Target: NETI protein from Tepidibacter, numbered sequentially: MDYKNLLGLELEEVENILKRKNITYVIREIRGHKDKETLKIPRVIMVKEKDNIIELVITYFSDFLK
Starting binder: a nanobody, numbered the same way: QVQLVESGGGLVQPGGSLRLSCAASGIIFSEYIVGWYRQAPGKQRELVARSYTAGVTYYADSVKGRFTISRDNDKSTVYLQMNSLKPEDTAVYYCNIRIVNPDYPGPPESWGQGTQVTVSS

Computed backbone of the complex, before any changes:
Amino acid sequence: MDYKNLLGLELEEVENILKRKNITYVIREIRGHKDKETLKIPRVIMVKEKDNIIELVITYFSDFLK
Amino acid sequence: QVQLVESGGGLVQPGGSLRLSCAASGIIFSEYIVGWYRQAPGKQRELVARSYTAGVTYYADSVKGRFTISRDNDKSTVYLQMNSLKPEDTAVYYCNIRIVNPDYPGPPESWGQGTQVTVSS
């Protein structure tokens, strides 16, 4: 699968795609945000593959997407 | 090991309310995405509601305005308040947790045993 197509999607949508394909994944949250009022449903901003495990890097900020 | 103990399911009439609880042990609850899934007979398990570590909440369209998720990190417990219940809400409801820091030891995801919710007149 081309993991580039997962970038910018909401985490729930990415999880549904990976689960349908029976792909194992873990999640890493970007930390350090100060202002809870600007937080949105998290989106995937990076996908890493190591040892057949997919790591989804997620953010609660839409400005990390562009 | 992580243990998830669910409670609060049962039989209720349409329009009624139930409150589900899921108590976790052996974890730092604030490091987890926590949520509720449900599965009706013959259907795929679906996400109902989720509480992210940053305090953001998610609801499926079918439950918005009727269900409220909350979490108490000090008690390591997640709740689902279900109001205005409909027959189509009948399902086994599962508590789910997923760690957002993969450097922590333990399984990346854990499920509760499920609690039956039945909405019938």
């Amino acid at each position: 699968m081309d993991y580039k197509n997962l970038l910018g999607l909401e985490l729930e949508e990415v999880e549904n795609i990976l689960k349908r394909k029976n792909i194992t994944y873990v999640i890493r949250e970007i930390r350090g945000h100060k202002d809870k009022e600007t937080l949105k449903i998290p989106r995937v901003i990076m996908v890493k593959e190591k040892d057949n495990i997919i790591e989804l890097v997620i953010t609660y900020f839409s400005d990390f997407l562009k | 090991q992580v243990q998830l103990v669910e409670s609060g399911g049962g039989l209720v009439q349409p329009g009624g309310s139930l409150r589900l609880s899921c108590a976790a042990s052996g974890i730092i609850f604030s490091e987890y995405i926590v949520g509720w899934y449900r599965q009706a007979p013959g259907k795929q398990r679906e996400l109902v509601a989720r509480s992210y570590t940053a305090g953001v909440t998610y609801y499926a369209d079918s439950v918005k305005g009727r269900f409220t998720i909350s979490r108490d990190n000090d008690k390591s417990t997640v709740y689902l308040q279900m109001n205005s219940l409909k027959p189509e809400d009948t399902a086994v409801y599962y508590c789910n947790i997923r760690i957002v820091n993969p450097d922590y030891p333990g399984p990346p995801e854990s499920w509760g045993q499920g609690t039956q919710v039945t909405v019938s007149s």

Every structure below, and every statement about binding, is the output of a computation and not a laboratory measurement.

The first mutant carried Y58D + V100Y, made on the starting design, which was the first incumbent. Y58, in CDR2, had lain against target E12. V100, in CDR3, had packed on target I27 and E29 and shared a backbone-to-backbone H-bond with E29. As long as Y58D + V100Y was included, the binder was predicted to underperform the incumbent by a wide margin. The model could not place the mutant reliably, so its new contacts stayed unknown. D58 would have put a negative charge near acidic E12, a plausible part of the problem. The incumbent stood.

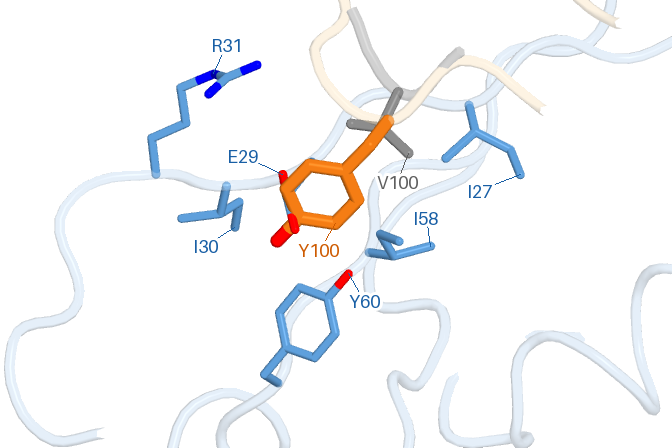
V100Y laid onto the earlier design's pose, with the old side chain in gray, the new one in orange and target residues I27, E29 and R31 among those in blue. Dashes in these pictures mark polar contacts in a single prediction; the discussion ignores those that don't recur across predictions.

The second mutant combined V56Y + R98L + P102Y. V56 (CDR2) had packed on target L39, K40, I41 and Y60. R98 (CDR3) had formed a salt bridge with target E15, H-bonded to the side chain and backbone of Y25, and packed on Y25 and I27. P102 (CDR3) had rested on target V26 and R28. Predicted target affinity versus the incumbent: much lower. No trustworthy pose came back. Leucine cannot replace arginine's charge opposite E15, which probably hurt, though the three substitutions were not separated. None was kept.

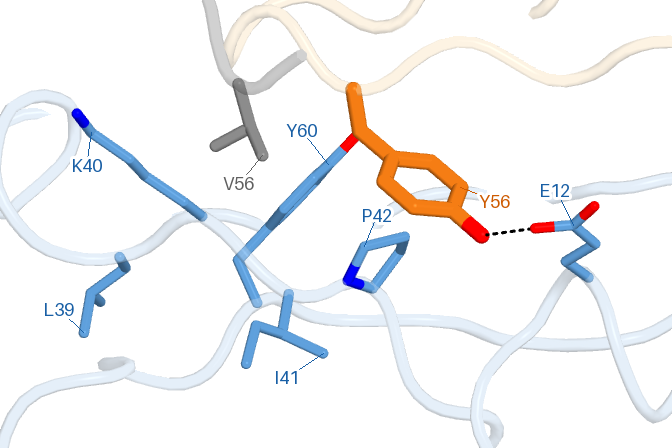
V56Y beside target residues L39, K40, I41 and Y60.

The third mutant carried I33H + Y52W. I33 (CDR1) had only grazed target L11 and I27, while Y52 (CDR2) had H-bonded to target E12 and packed on P42 and Y60. The complex formed by the target and this mutant was predicted to be looser than with the incumbent. H33 gained H-bonds to target E29 and Y60, and W52 packed on I41, P42 and Y60, but the H-bond to E12 was gone. Tryptophan lacks tyrosine's hydroxyl, which may explain that loss. The starting design remained the incumbent.

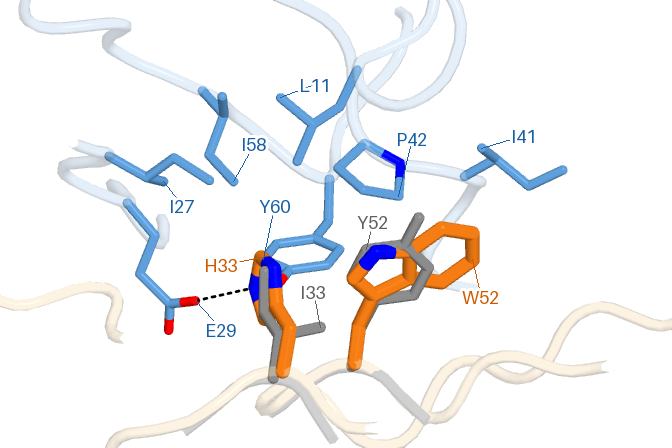
I33H and Y52W, drawn with target residues including E29, I41, P42 and Y60.

The fourth mutant paired Y58L + I99L. Y58 had packed on target E12; I99, in CDR3, had made only slight contact with target I27. Relative to the incumbent, predicted binding improved. L58 lay against both E12 and I41, while L99 still only brushed I27. Elsewhere, Y52 lost its H-bond to E12 and P102 its contact with V26. Leucine's nonpolar side chain plausibly suited I41, but the pair was never split. Both substitutions were carried forward in the new incumbent.

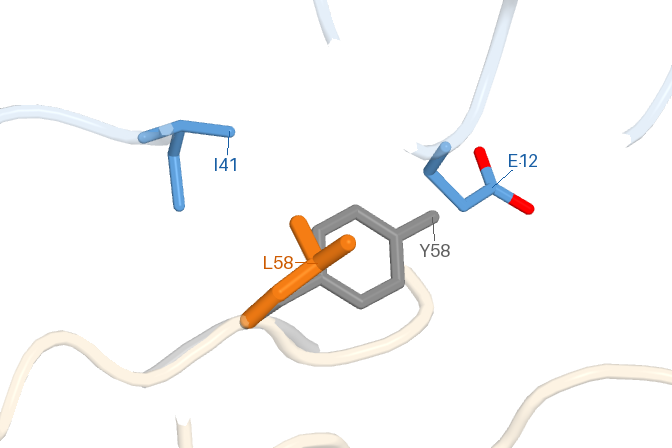
Y58L beside target residues E12 and I41.

The fifth mutant introduced R50V + R98I. R50 (CDR2) had formed a salt bridge with target E15, as had R98, which also H-bonded to the side chain and backbone of Y25 and packed on Y25 and I27. Relative to the incumbent, R50V + R98I seemed, by prediction, to disfavor complex formation with the target strongly. The pose was too uncertain to read. Two positive charges facing an acidic residue had been exchanged for nonpolar side chains, a likely cause. The incumbent was unchanged.

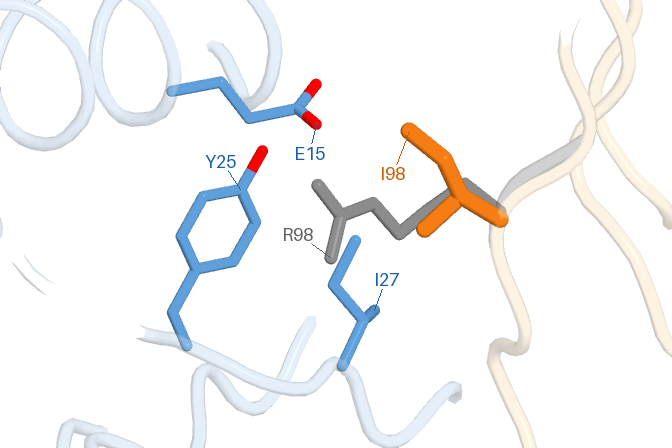
R98I laid onto the earlier design's pose, near target residues E15, Y25 and I27.

The sixth mutant carried S30T + R50S + D103E. S30 (CDR1) had made slight contact with target R31, R50 had held its salt bridge with target E15, and D103 (CDR3) had formed one with target R28. As long as the three were included, the binder was expected to fall far behind the incumbent. No dependable placement was obtained. Serine has no charge to offer E15, so R50S may have contributed; D103E kept its charge but lengthened the side chain. All three were dropped.

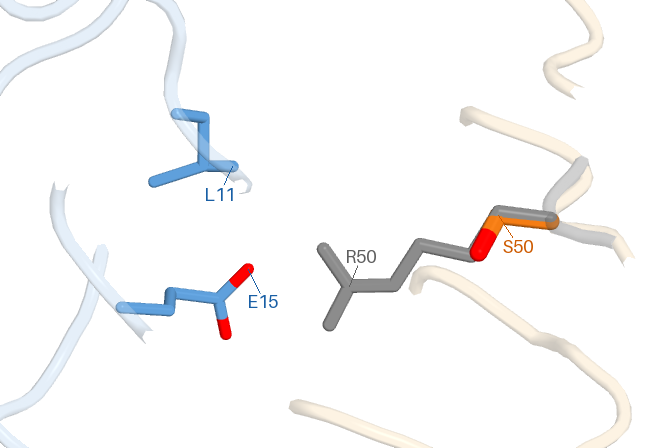
R50S laid onto the earlier design's pose, with target residues L11 and E15.

The seventh mutant joined Y52L + R98W + L99D. Y52 now packed on target P42 and Y60, R98 kept its contacts with E15, Y25 and I27, and L99 brushed I27. Predicted target affinity versus the incumbent: much lower. The interface could not be modelled with confidence. Tryptophan, though large, carries no charge to pair with E15, a possible reason. The incumbent stayed.

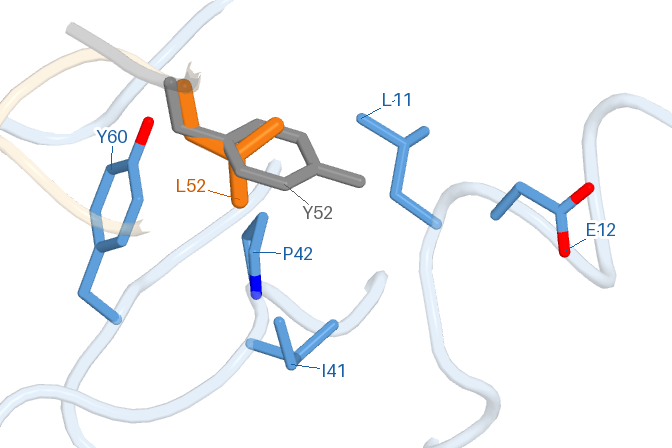
Y52L laid onto the earlier design's pose, near target residues E12, I41, P42 and Y60.

The eighth mutant carried E31R + L99F. E31 (CDR1) had formed a salt bridge with target R31, and L99 had made slight contact with target I27. The complex formed with this mutant was predicted to be much looser than with the incumbent. The binder's new R31 held no lasting target contact, and F99 still only touched I27. N101 gained backbone pairing with I27, an H-bond to E29's backbone and contact with R28, while V100 lost its backbone H-bond with E29 and P102 its contact with R28. Arginine facing arginine would repel, a likely contributor. Neither substitution was kept.

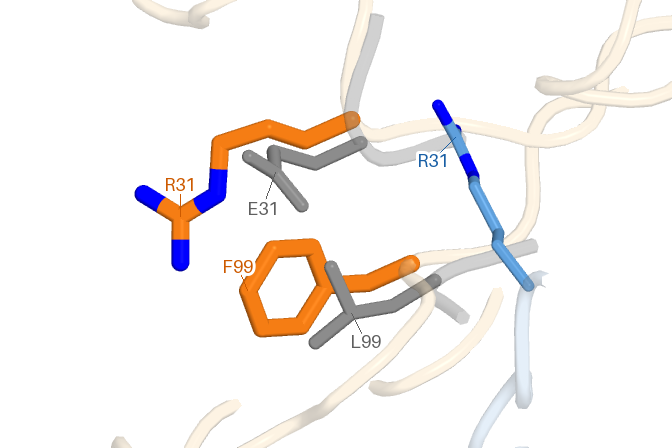
E31R and L99F, with target residue R31 drawn.

The ninth mutant combined A54H + N101K + P102R. A54 (CDR2) had packed on target Y60, N101 (CDR3) had touched I27 and R31 lightly, and P102 had packed on I27 and R28. Relative to the incumbent, predicted binding deteriorated. H54 reached target R31 and Y60, and T53 packed on E29. R102 formed a salt bridge with E55 but also sat near R28 and K48; K101 had no stable contact, and D103 lost its salt bridge with R28. Adding positive charge beside basic target residues may have offset the gain at E55. The incumbent held.

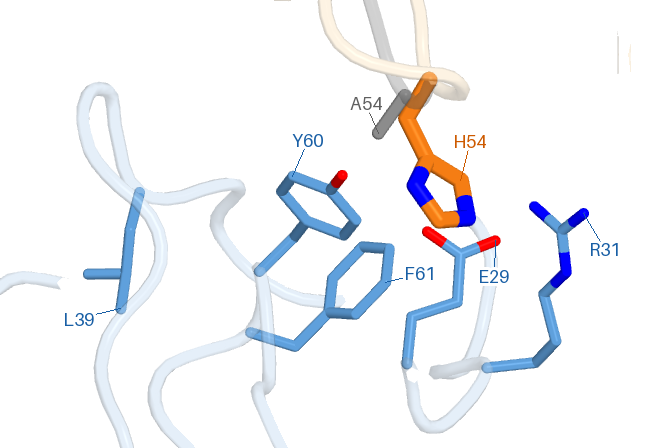
A54H beside target residues including R31 and Y60.

The tenth mutant carried Y52S + V100P. Y52 had packed on target P42 and Y60, and V100 on I27 and E29, with its backbone H-bond to E29. Relative to the incumbent, Y52S + V100P seemed, by prediction, to disfavor complex formation strongly. The modelled pose was unreliable. Serine is too small to replace tyrosine's contact surface, and this may have mattered. Neither substitution was retained.

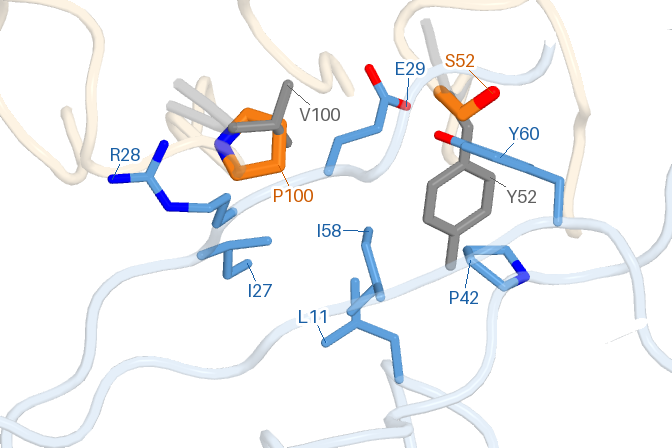
Y52S and V100P laid onto the earlier design's pose, near target residues including I27, E29, P42 and Y60.

The eleventh mutant carried Y52I + P102L. Y52 had covered target P42 and Y60; P102 had packed on I27 and R28. As long as both substitutions were included, the binder was predicted to trail the incumbent by a wide margin. No confident interface emerged. Isoleucine lacks tyrosine's aromatic ring, a possible cost beside Y60. The incumbent was retained.

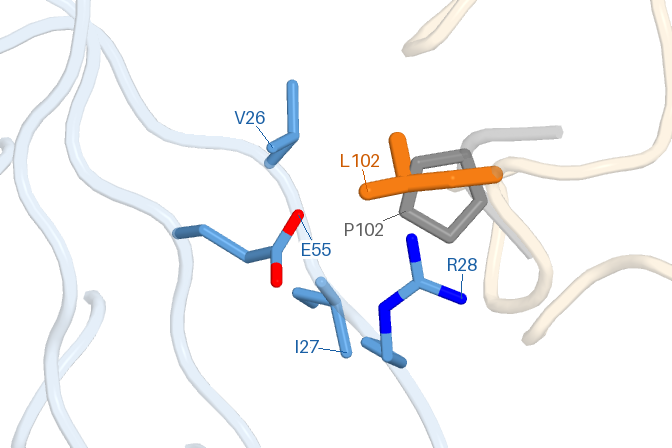
P102L laid onto the earlier design's pose, with target residues V26, I27, R28 and E55.

The twelfth mutant joined Y52N + V56E + L58V. Y52 had packed on target P42 and Y60, V56 on L39, K40 and I41, and L58 on E12 and I41. Predicted target affinity versus the incumbent: much lower. The whole pose shifted. N52 kept only Y60, E56 made slight contacts with K36, E37, L39 and K40, and V58 packed on K40. L47 lost E12, R50 lost its salt bridge with E15, and T53 lost its H-bond to Y60 while packing on E29. P102 gained V26, but E109 came near like-charged E15. Smaller or more polar CDR2 side chains probably weakened the packing.

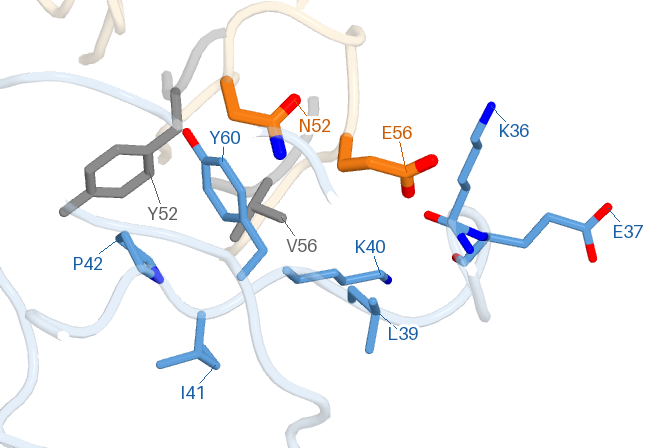
Y52N and V56E, with target residues including K36, L39, K40, P42 and Y60.

The thirteenth mutant, again on the incumbent from the fourth, carried V56E + R98D + V100I. V56 had packed on target L39, K40 and I41; R98 had paired with E15 and engaged Y25 and I27; V100 had packed on I27 and E29 and kept its backbone H-bond to E29. The complex was predicted to be much looser than with the incumbent. Its pose could not be trusted. R98D would have set an acid against acidic E15, a likely source of repulsion. None of the three was kept.

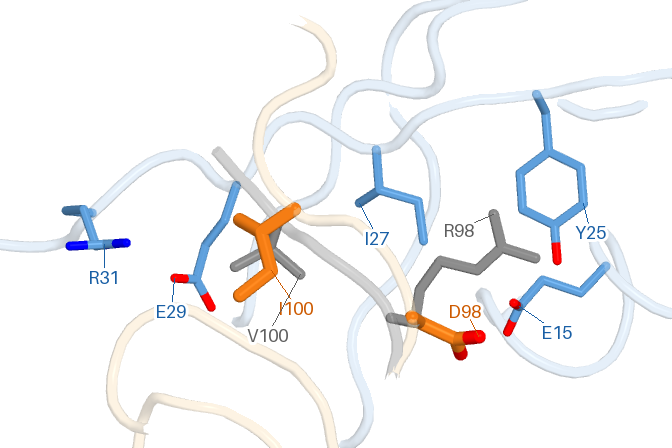
R98D and V100I laid onto the earlier design's pose, near target residues including E15, Y25, I27 and E29.

The fourteenth mutant carried S30N + T53W + L58I. S30 had lightly touched target R31, T53 (CDR2) had H-bonded to E29 and Y60, and L58 had packed on E12 and I41. Relative to the incumbent, predicted binding deteriorated severely. The model settled on no clear pose. Tryptophan is far bulkier than threonine and lacks its hydroxyl, so T53W may have been costly. The incumbent stood.

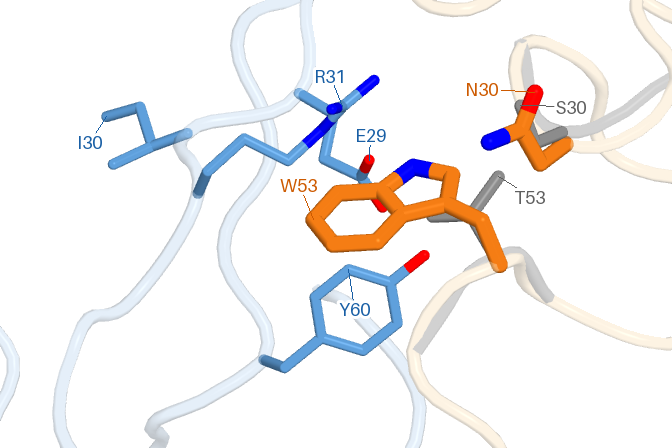
S30N and T53W laid onto the earlier design's pose, with target residues including E29, R31 and Y60.

The fifteenth mutant paired I33N + Y52I. I33 had brushed target L11, and Y52 had packed on P42 and Y60. Relative to the incumbent, I33N + Y52I seemed, by prediction, to disfavor complex formation strongly. No pose was firm enough to interpret. Polar asparagine may have suited the neighborhood of L11 poorly, and Y52I again removed an aromatic ring. Both were discarded.

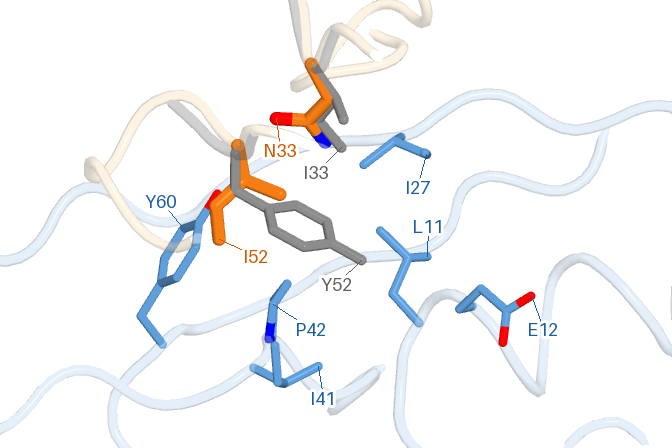
I33N and Y52I laid onto the earlier design's pose, near target residues including L11, P42 and Y60.

The sixteenth mutant carried Y52H + R98W + P102F. Y52 had packed on target P42 and Y60, R98 had bridged to E15 and held Y25 and I27, and P102 had packed on I27 and R28. As long as these were included, the binder was expected to underperform the incumbent greatly. Its placement was too doubtful to yield contacts. Losing arginine's charge near E15 was again a reasonable suspect. The incumbent was unchanged.

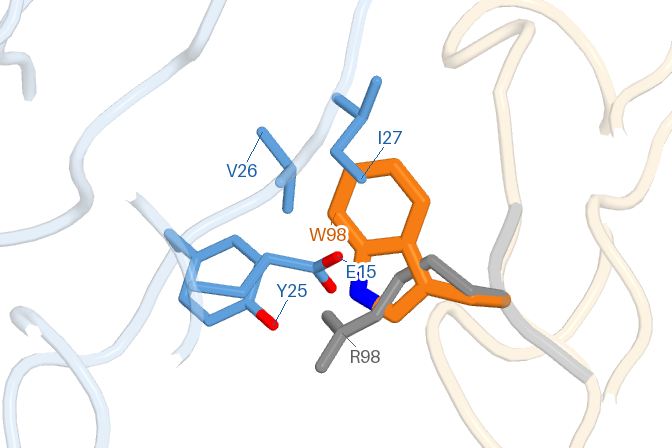
R98W laid onto the earlier design's pose, near target residues E15, Y25, V26 and I27.

The seventeenth mutant carried S30P + T57S. S30 had made slight contact with target R31, and T57 (CDR2) with I41. Predicted target affinity versus the incumbent: similar. P30 held no lasting contact, while S57 still just touched I41. Both sites had contributed little contact to begin with, which fits the small effect. Neither substitution was carried forward.

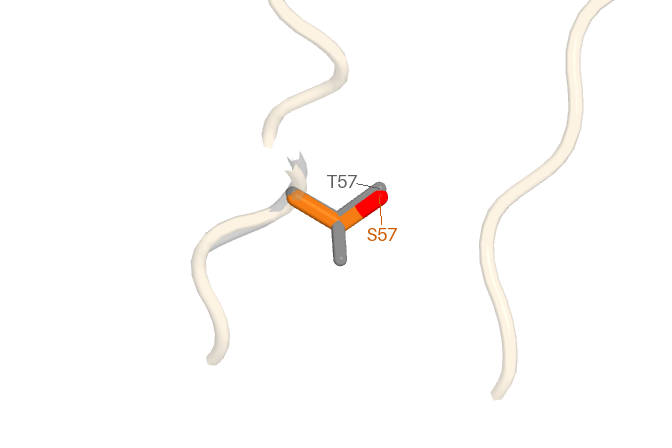
T57S, with no target residue close enough to be drawn.

The eighteenth mutant joined I33L + V56L + Y104L. I33 had brushed target L11, V56 had packed on L39, K40 and I41, and Y104 (CDR3) had no steady target contact. The complex formed with this mutant was predicted to be tighter than with the incumbent. L33 lightly touched L11, E29 and Y60; L56 packed on L39 and K40; L104 remained without contact. R50 added a salt bridge with E12, and Y52 regained its H-bond to E12 and packed on it. Larger nonpolar side chains at 33 and 56 may have helped, but the contributions were not isolated. All three were carried forward.

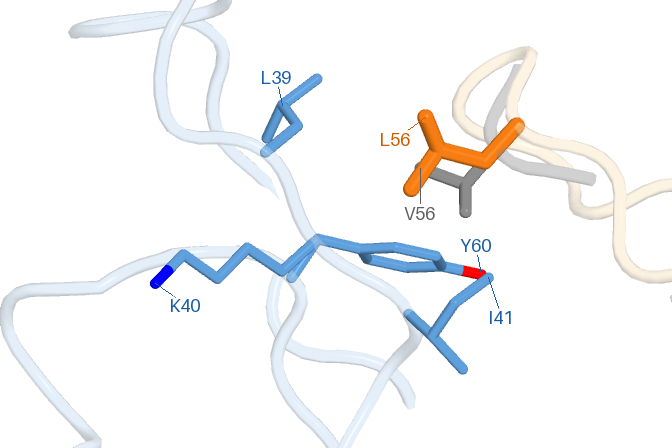
V56L beside target residues L39, K40, I41 and Y60.

This last mutant was the overall best, with I33L + V56L + Y58L + I99L + Y104L relative to the start and much stronger predicted binding: QVQLVESGGGLVQPGGSLRLSCAASGIIFSEYLVGWYRQAPGKQRELVARSYTAGLTLYADSVKGRFTISRDNDKSTVYLQMNSLKPEDTAVYYCNIRLVNPDLPGPPESWGQGTQVTVSS

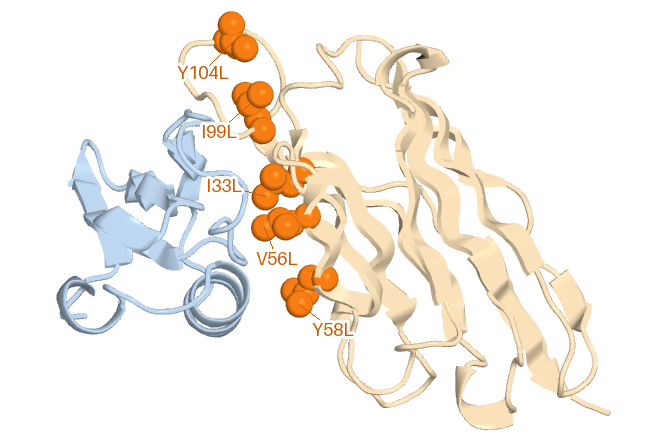
The whole final complex, with the target in pale blue, the binder in pale orange and the side chains that differ from the start as orange spheres.

For this target, the predictions favored a binder that met the acidic E12 and E15 with arginines at 50 and 98. Every mutant that replaced either arginine fell far behind, although always with other substitutions present. They also favored acids opposite the target's basic residues: E31 with R31, D103 with R28 and E109 with K19. Reversing the charge at 31 coincided with a large loss.

Tyrosine at 52 looked worth keeping for its contacts with P42 and Y60, and with E12 in the final design; W, L, S, I, N and H all appeared in weaker mutants. Leucine appeared in improved mutants at 33, 56 and 58, whereas H or N at 33, Y or E at 56, and D, V or I at 58 appeared in weaker ones. V100 and P102 were likewise best left alone, since no replacement tried there accompanied a gain. A small, H-bonding threonine at 53 was preferable to tryptophan, as far as one combined test could show.

The things to avoid were lost or reversed charge near E12 and E15, extra positive charge near R28 and K48, and polar or acidic side chains in the CDR2 patch facing L39, K40 and I41. Because substitutions were always tested together, each of these lessons remains a predicted tendency, not a proven effect of one residue.